Reading a nanobody's interface with RsfS

The surface in question on the ribosomal silencing factor RsfS, from Desulfovibrionales, is a stretch of beta sheet with its neighbouring loops and helices, where hydrophobic and charged side chains lie close together. The binder that covers it is a nanobody with three binding loops, CDR1, CDR2 and CDR3. Every structure and every change in binding described here is computed, with none measured.

Target sequence: MKTKEKKFKQIDTKDKVQLVAEWLDEKQASDVSAVDVQGICPIAEVVMVAGAKGVRHAQALADFVLEQLSKENIEYLGMEGYKTGDWILLDLNDIIVHIFQEDNRGFYNVEGLWSEGTRMDLNLKPQD

Starting nanobody: EVQLLESGGGLVQPGGSLRLSCAASGFIIHSNKMSWVRQAPGKGPEWVSGIRGDQGNTYYADSVKGRFTISRDNSKNTLYLQMNSLRAEDTAVYYCAKISIYPLGHITFDYRGQGTLVTVSS

The predicted pose of the binder on its target:
Amino acid sequence: MKTKEKKFKQIDTKDKVQLVAEWLDEKQASDVSAVDVQGICPIAEVVMVAGAKGVRHAQALADFVLEQLSKENIEYLGMEGYKTGDWILLDLNDIIVHIFQEDNRGFYNVEGLWSEGTRMDLNLKPQD
Amino acid sequence: EVQLLESGGGLVQPGGSLRLSCAASGFIIHSNKMSWVRQAPGKGPEWVSGIRGDQGNTYYADSVKGRFTISRDNSKNTLYLQMNSLRAEDTAVYYCAKISIYPLGHITFDYRGQGTLVTVSS
């Protein structure tokens, strides 16, 4: 019987948000943003949103984030929507990451749902 | 098969305490987001408290903050709710639930037990 012996990295939510944003940006996600939803969402602290050019790109973004989470030993609880790739959700416990296709009208609705939250500043380098 | 079995409810006087238990089977509670939800007679469900992640971060509704404590025993795969300083408005059927988030921010209770009744009255 296998047991789970790993301890997850102790990392502040804010620092984790920055890492995830940098990973998404490195793989060319568009319009990466993060909103602090403490006080308005009972099951997460931050909602992150990123755009993708298509299904394959969205899946590649999700794959990369999961790979990096594993390398950094950062907790990951689950993923929804990967197979279709229209709208992928990654649950990192305190952070919920939404990856969607840029052409999907739902992109603006997701940001609208959390408009009462506090937008977080992300330290991302300009893309060439 | 996933099951959640709540217990520990009963009749208690205002200011009293109760400890609720929720035995889970078919999944690992510390790898999930777990919550207590209550439903007072004639009202819709109200989220009470949650515990999530390996570190066991806890969260509370304002109405219970400071009075209720959520906890778990991972070796028994069991969730608890310690309820202190009980008030009449705490009267409800209490359920433990496994919570999921779907795209577009939809929150669902993936699984919910049959509940345990807490009655707070003089």

Residues are numbered sequentially along each chain, not by an antibody scheme. Each variant is made from and compared with the working design, the best nanobody so far.

What happens when the starting nanobody takes Y102I/G105R in CDR3?

Prediction: Binding is expected to improve, and this becomes the working design. The starting nanobody cannot be placed reliably on the target, but this variant can. Its Arg105 lies against target Trp87 and Tyr108, aromatic rings that can suit arginine's flat, charged tip, while Ile102 makes no lasting contact. Neither substitution can be credited alone.

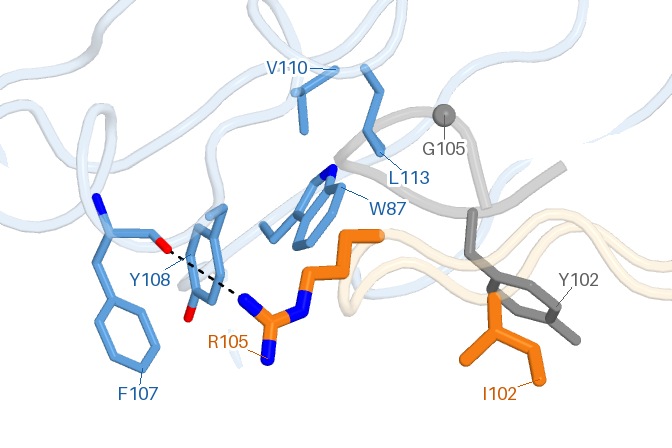
Y102I/G105R, with old side chains in gray, new ones in orange, and target residues including Trp87 and Tyr108 in blue. Only one of the repeated predictions is pictured each time, with dashes for its possible hydrogen bonds; some don't hold up in repeat predictions, and the text doesn't count them.

How does K33Y in CDR1 fare?

Prediction: It is predicted to impair binding severely and is dropped. The binder's Lys33 forms a salt bridge with target Asp91, hydrogen bonds to the backbone of Ile43 and Asn93, and rests against Leu77. With tyrosine, no dependable pose emerges, probably because a bulky neutral ring cannot replace the charged amine in that network.

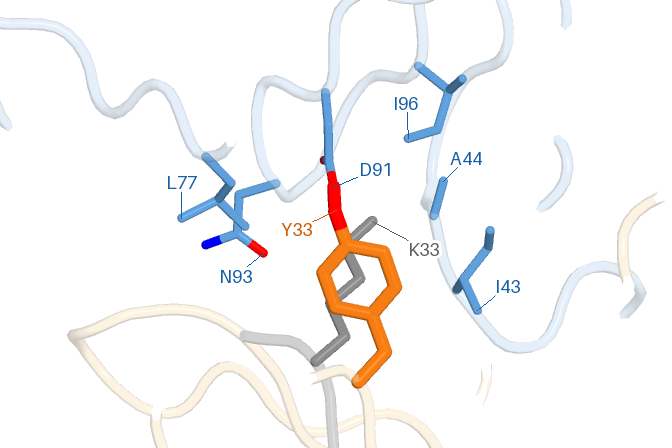
K33Y beside target Ile43, Leu77, Asp91 and Asn93.

What does L104I do in CDR3?

Prediction: Modelled binding hardly changes, so Leu104 stays. Leucine leans on target Trp87, whereas isoleucine meets His98, Val110 and Trp114, and the binder's Ile107 gains contact with target Pro42. One set of largely hydrophobic contacts seems as good as the other.

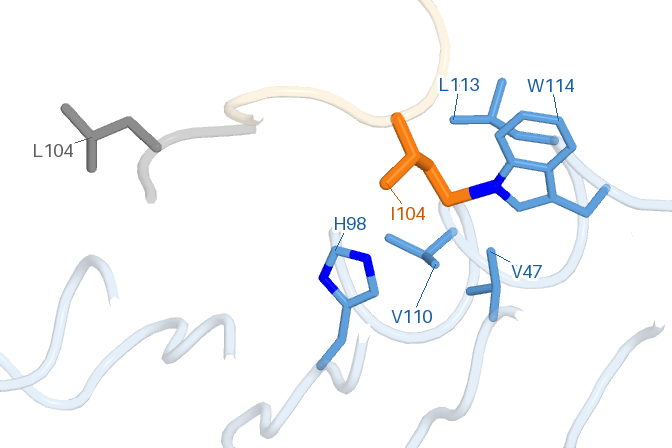
L104I with target His98, Val110 and Trp114.

What follows from Q55A/R105G, in CDR2 and CDR3?

Prediction: The pair is predicted to leave binding much as it is, and is not kept. Ala55 gives up a faint contact with target Gln10. Gly105 loses arginine's contacts with target Trp87 and Tyr108 and only grazes His98 and Trp114. Arginine therefore looks dispensable, which cautions against attributing the earlier gain to it.

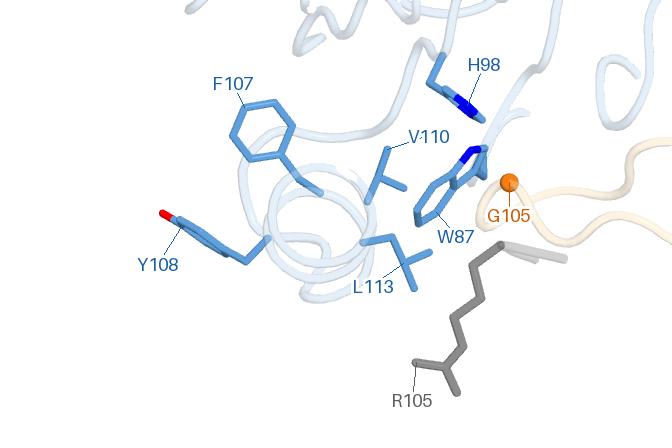
R105G near target Trp87, His98 and Tyr108.

How does Q55S/I101V/I107L, in the same loops, affect binding?

Prediction: These substitutions are predicted to impair binding greatly, and the working design stands. Its Ile101 sits against target Ile43 and Leu89, and its Ile107 against Ile43 and Trp114, while Gln55 is peripheral. The variant has no trustworthy pose. Shortening one isoleucine and rebranching the other may spoil a close hydrophobic fit, though no substitution is isolated.

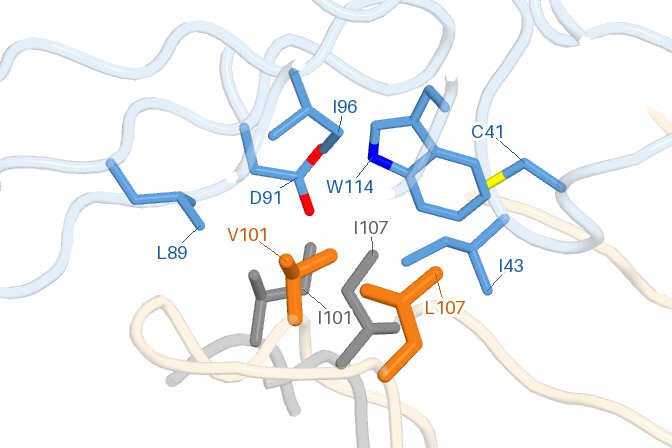
I101V/I107L around target Ile43, Leu89 and Trp114.

What about L104M/I107V, both in CDR3?

Prediction: No real change in binding is expected, and neither is carried forward. Met104 keeps the contact with target Trp87, and Val107 holds on to target Ile43 but no longer reaches Trp114. Valine, branched like isoleucine, may preserve the part of the fit that matters.

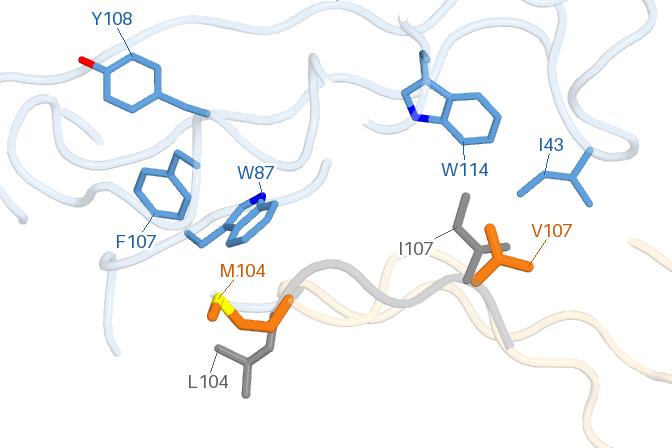
L104M/I107V with target Ile43, Trp87 and Trp114.

What if L104G removes that CDR3 side chain altogether?

Prediction: Computed binding stays about level, and leucine remains. Gly104 only brushes target Trp87, so leucine's fuller contact with that ring apparently contributes little.

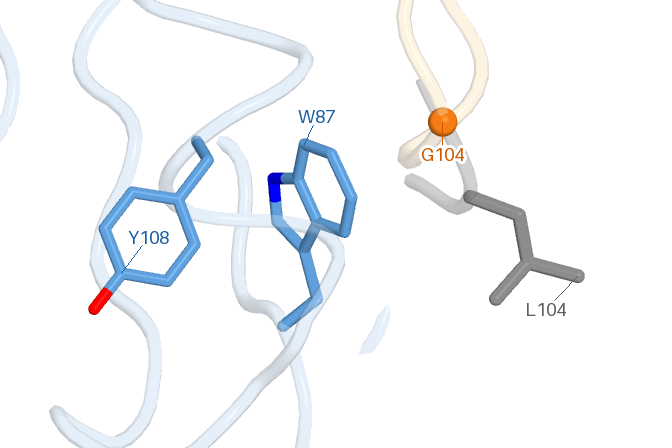
L104G beside target Trp87 and Tyr108.

How does S31T/G53I/L104V, with a substitution in each CDR, turn out?

Prediction: It is predicted to impair binding sharply and is set aside. In the working design, Ser31 lightly touches target Leu77, Gly53 skims Glu75 and Asn93, and Leu104 meets Trp87. The variant's placement is uncertain. Since position 104 tolerates other residues, crowding at position 53 is a plausible cause, but Thr31 cannot be excluded.

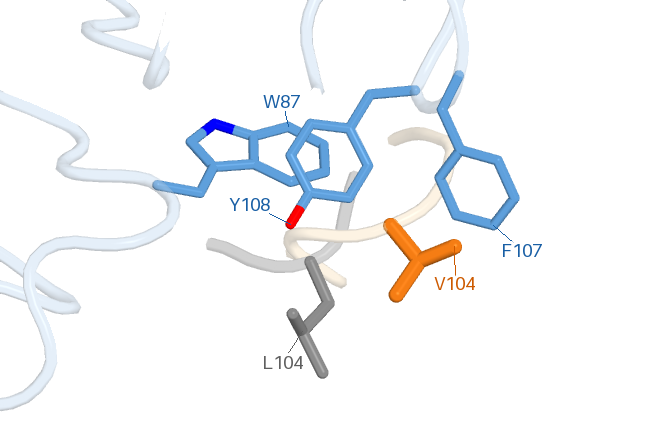
L104V near target Trp87, Phe107 and Tyr108.

What comes of H30Y/G53P, in CDR1 and CDR2?

Prediction: Together they are expected to impair binding greatly, so both are discarded. The binder's His30 has no stable partner and Gly53 only slight ones, yet the variant cannot be positioned with confidence. Lost contacts do not explain this. CDR2 may need glycine's small size or flexibility, although Gly53 is not changed alone.

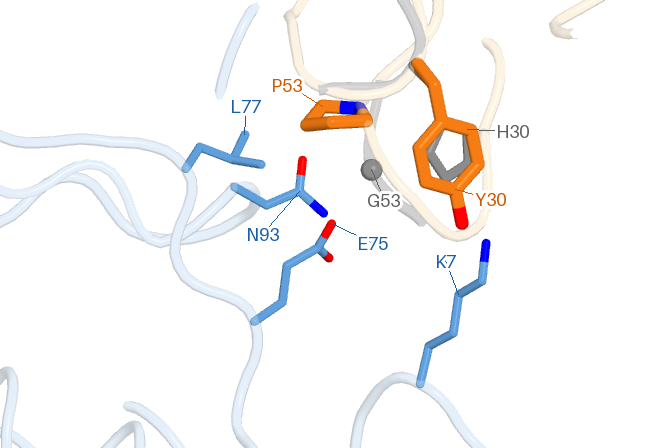
H30Y/G53P with target Lys7, Glu75, Leu77 and Asn93.

What does R52L do in CDR2?

Prediction: Leucine is predicted to impair binding severely and is not adopted. The binder's Arg52 lies along target Ile43, hydrogen bonds to the backbone of Ile43 and Asn93, and forms a salt bridge with Glu45. A leucine side chain can make none of these polar bonds, which may be why no reliable pose remains.

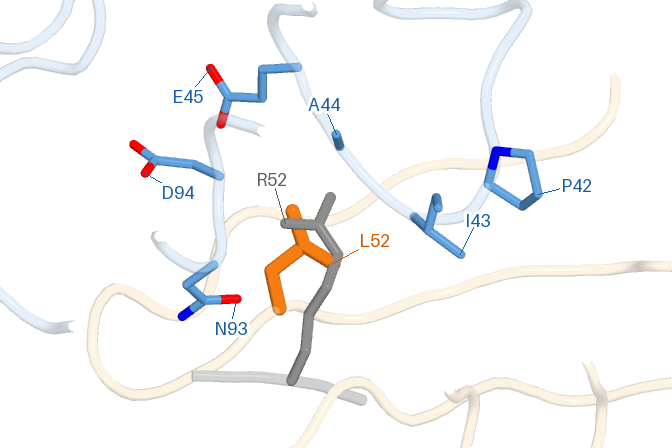
R52L beside target Ile43, Glu45 and Asn93.

How does I99V/P103Q/L104I in CDR3 fare?

Prediction: This variant is predicted to impair binding and is left behind. Beforehand, Ile99 presses on target Ile43, Pro103 on Glu80 and Trp87, and Leu104 on Trp87; afterwards the pose is uncertain. L104I alone is neutral, so suspicion falls on the shorter Val99 or the loss of proline's rigid ring.

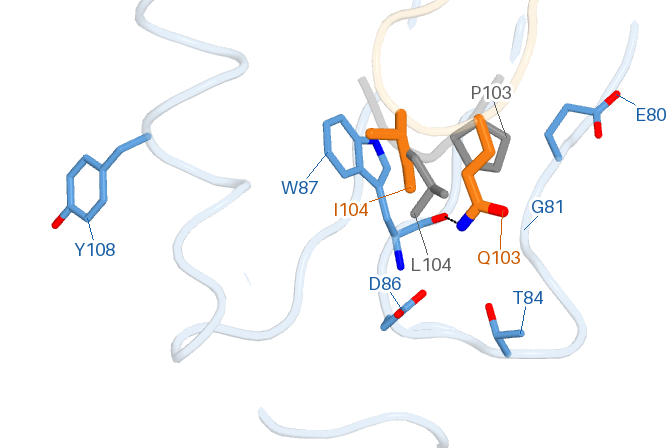
P103Q/L104I near target Glu80, Trp87 and Tyr108.

What does R52Y do in CDR2?

Prediction: Tyrosine is predicted to improve binding greatly and enters the working design. The salt bridge to target Glu45 goes, but Tyr52 lies against target Pro42 and Ile43 and hydrogen bonds to the backbone of Pro42, while its own backbone bonds to Asn93. This target loop seems to favor hydrophobic contact combined with a side-chain hydrogen bond. Arginine and tyrosine offer both, unlike leucine, and the ring probably fits more snugly.

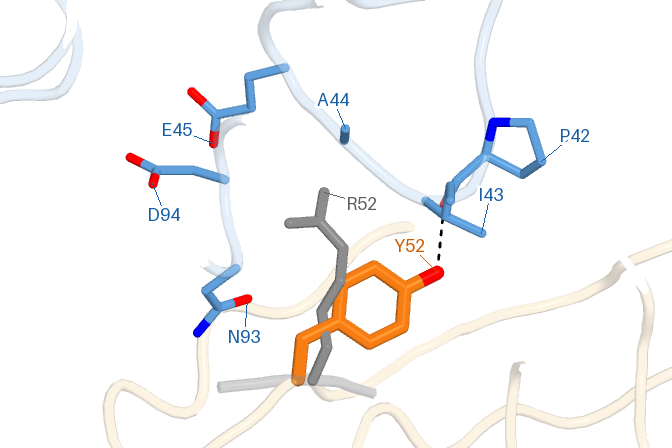
R52Y beside target Pro42, Ile43, Glu45 and Asn93.

What happens with N57H/Y59R, further along CDR2?

Prediction: The pair is expected to impair binding and is not retained. Position 57 only grazes target Glu45 with either residue. Tyr59 rests against that glutamate and hydrogen bonds to it, whereas Arg59 merely skims target Pro42 and Ala44. Losing tyrosine's contact is the likelier cause, and a nearby opposite charge evidently does not guarantee a salt bridge.

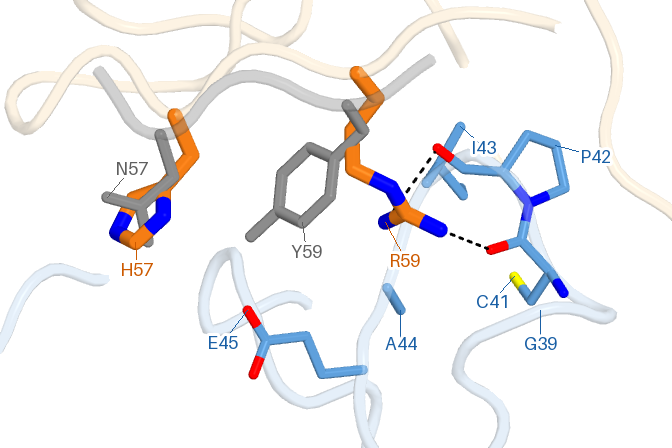
N57H/Y59R with target Pro42, Ala44 and Glu45.

What if I102Y returns this CDR3 position to its starting residue?

Prediction: Binding is predicted to be essentially unchanged, so Ile102 stays in place. Tyrosine reaches target Glu80, where isoleucine has no steady partner, but the binder's framework Arg72 also comes near the like-charged target Lys6. These effects may cancel, or both may be small.

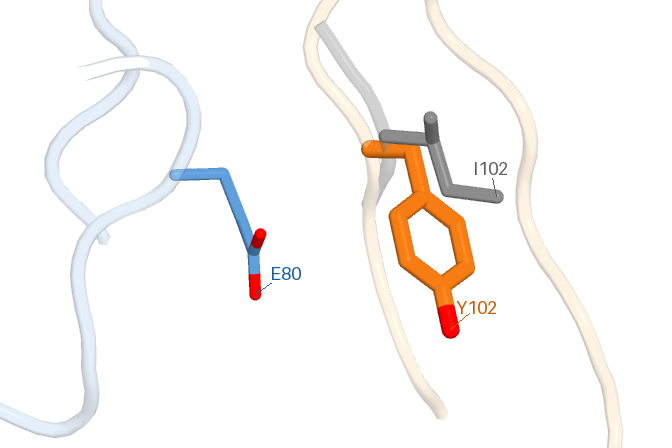
I102Y next to target Glu80.

How does K33Q/Y59K/R105Y, spanning all three CDRs, affect binding?

Prediction: It is predicted to impair binding heavily, leaving the working design as it is. The substitutions remove Lys33's charge from beside target Asp91, Tyr59's ring from beside Glu45, and Arg105's now faint touch on Trp87. No convincing pose results. Earlier variants point toward the first two losses, without separating them here.

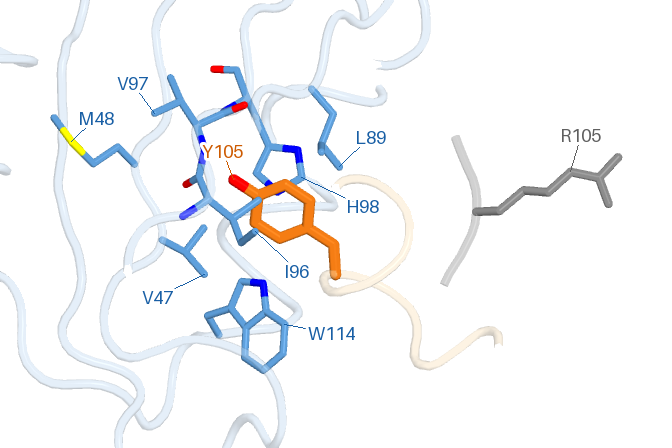
R105Y among target Val47, Ile96, His98 and Trp114.

What does K33Y in CDR1 do now that the binder carries Tyr52?

Prediction: Once again it is expected to impair binding severely, and Lys33 is kept. Lysine still links target Asp91 with the backbone of Ile43 and Asn93, and the variant again lacks a reliable placement. Tyr52 apparently cannot compensate for that network.

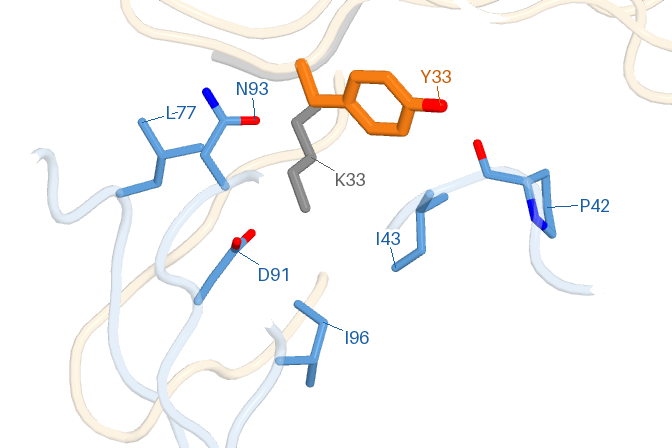
K33Y with target Pro42, Ile43, Asp91 and Asn93.

What comes of T58I/I102Y/R105L, in CDR2 and CDR3?

Prediction: The combination is predicted to improve binding and becomes the working design. Where Arg105 only brushes target Trp87, Leu105 nestles among Val47, Ile96, His98 and Trp114, a largely hydrophobic patch where sheet meets helix. Tyr102 reaches target Glu80, the binder's Asn57 gains a hydrogen bond to target Asn93, and position 58 has no lasting contact before or after. I102Y alone is neutral, so Leu105 is a plausible contributor, but its share is not isolated.

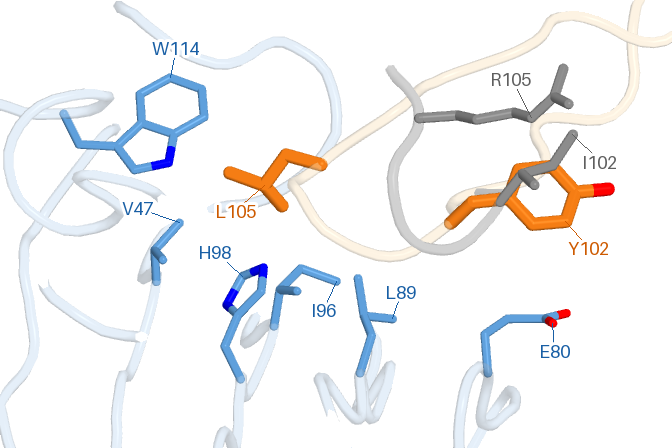
I102Y/R105L with target Val47, Glu80, Ile96, His98 and Trp114.

This variant is the best overall, with a confidently modelled interface and predicted binding far better than the start's. It differs from the start by R52Y/T58I/G105L.

Final nanobody: EVQLLESGGGLVQPGGSLRLSCAASGFIIHSNKMSWVRQAPGKGPEWVSGIYGDQGNIYYADSVKGRFTISRDNSKNTLYLQMNSLRAEDTAVYYCAKISIYPLLHITFDYRGQGTLVTVSS

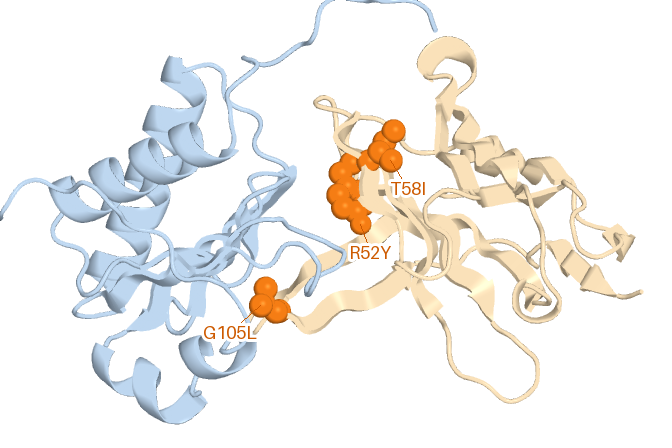
The whole final complex, with the target in pale blue, the binder in pale orange, and side chains that differ from the start as orange spheres.

The predictions favor a binder that surrounds the target's Pro42 and Ile43 and satisfies the polar groups beside them. The clearest evidence is for lysine at binder position 33, pairing with target Asp91 and nearby backbone, and tyrosine at 52, supplying both a ring and a hydrogen bond. Combined substitutions suggest, less firmly, glycine at 53, tyrosine at 59 facing target Glu45, and isoleucines at 99, 101 and 107 around target Ile43, with valine tolerated at 107. They also support proline at 103 against target Trp87 and leucine at 105 in the hydrophobic patch.

Binder positions 102 and 104 appear more forgiving. What the predictions discourage is trading Lys33's charge for a ring, placing a purely hydrophobic residue such as leucine at 52, and probably enlarging Gly53, putting a positive charge at 59 or reshaping several of the CDR3 isoleucines at once.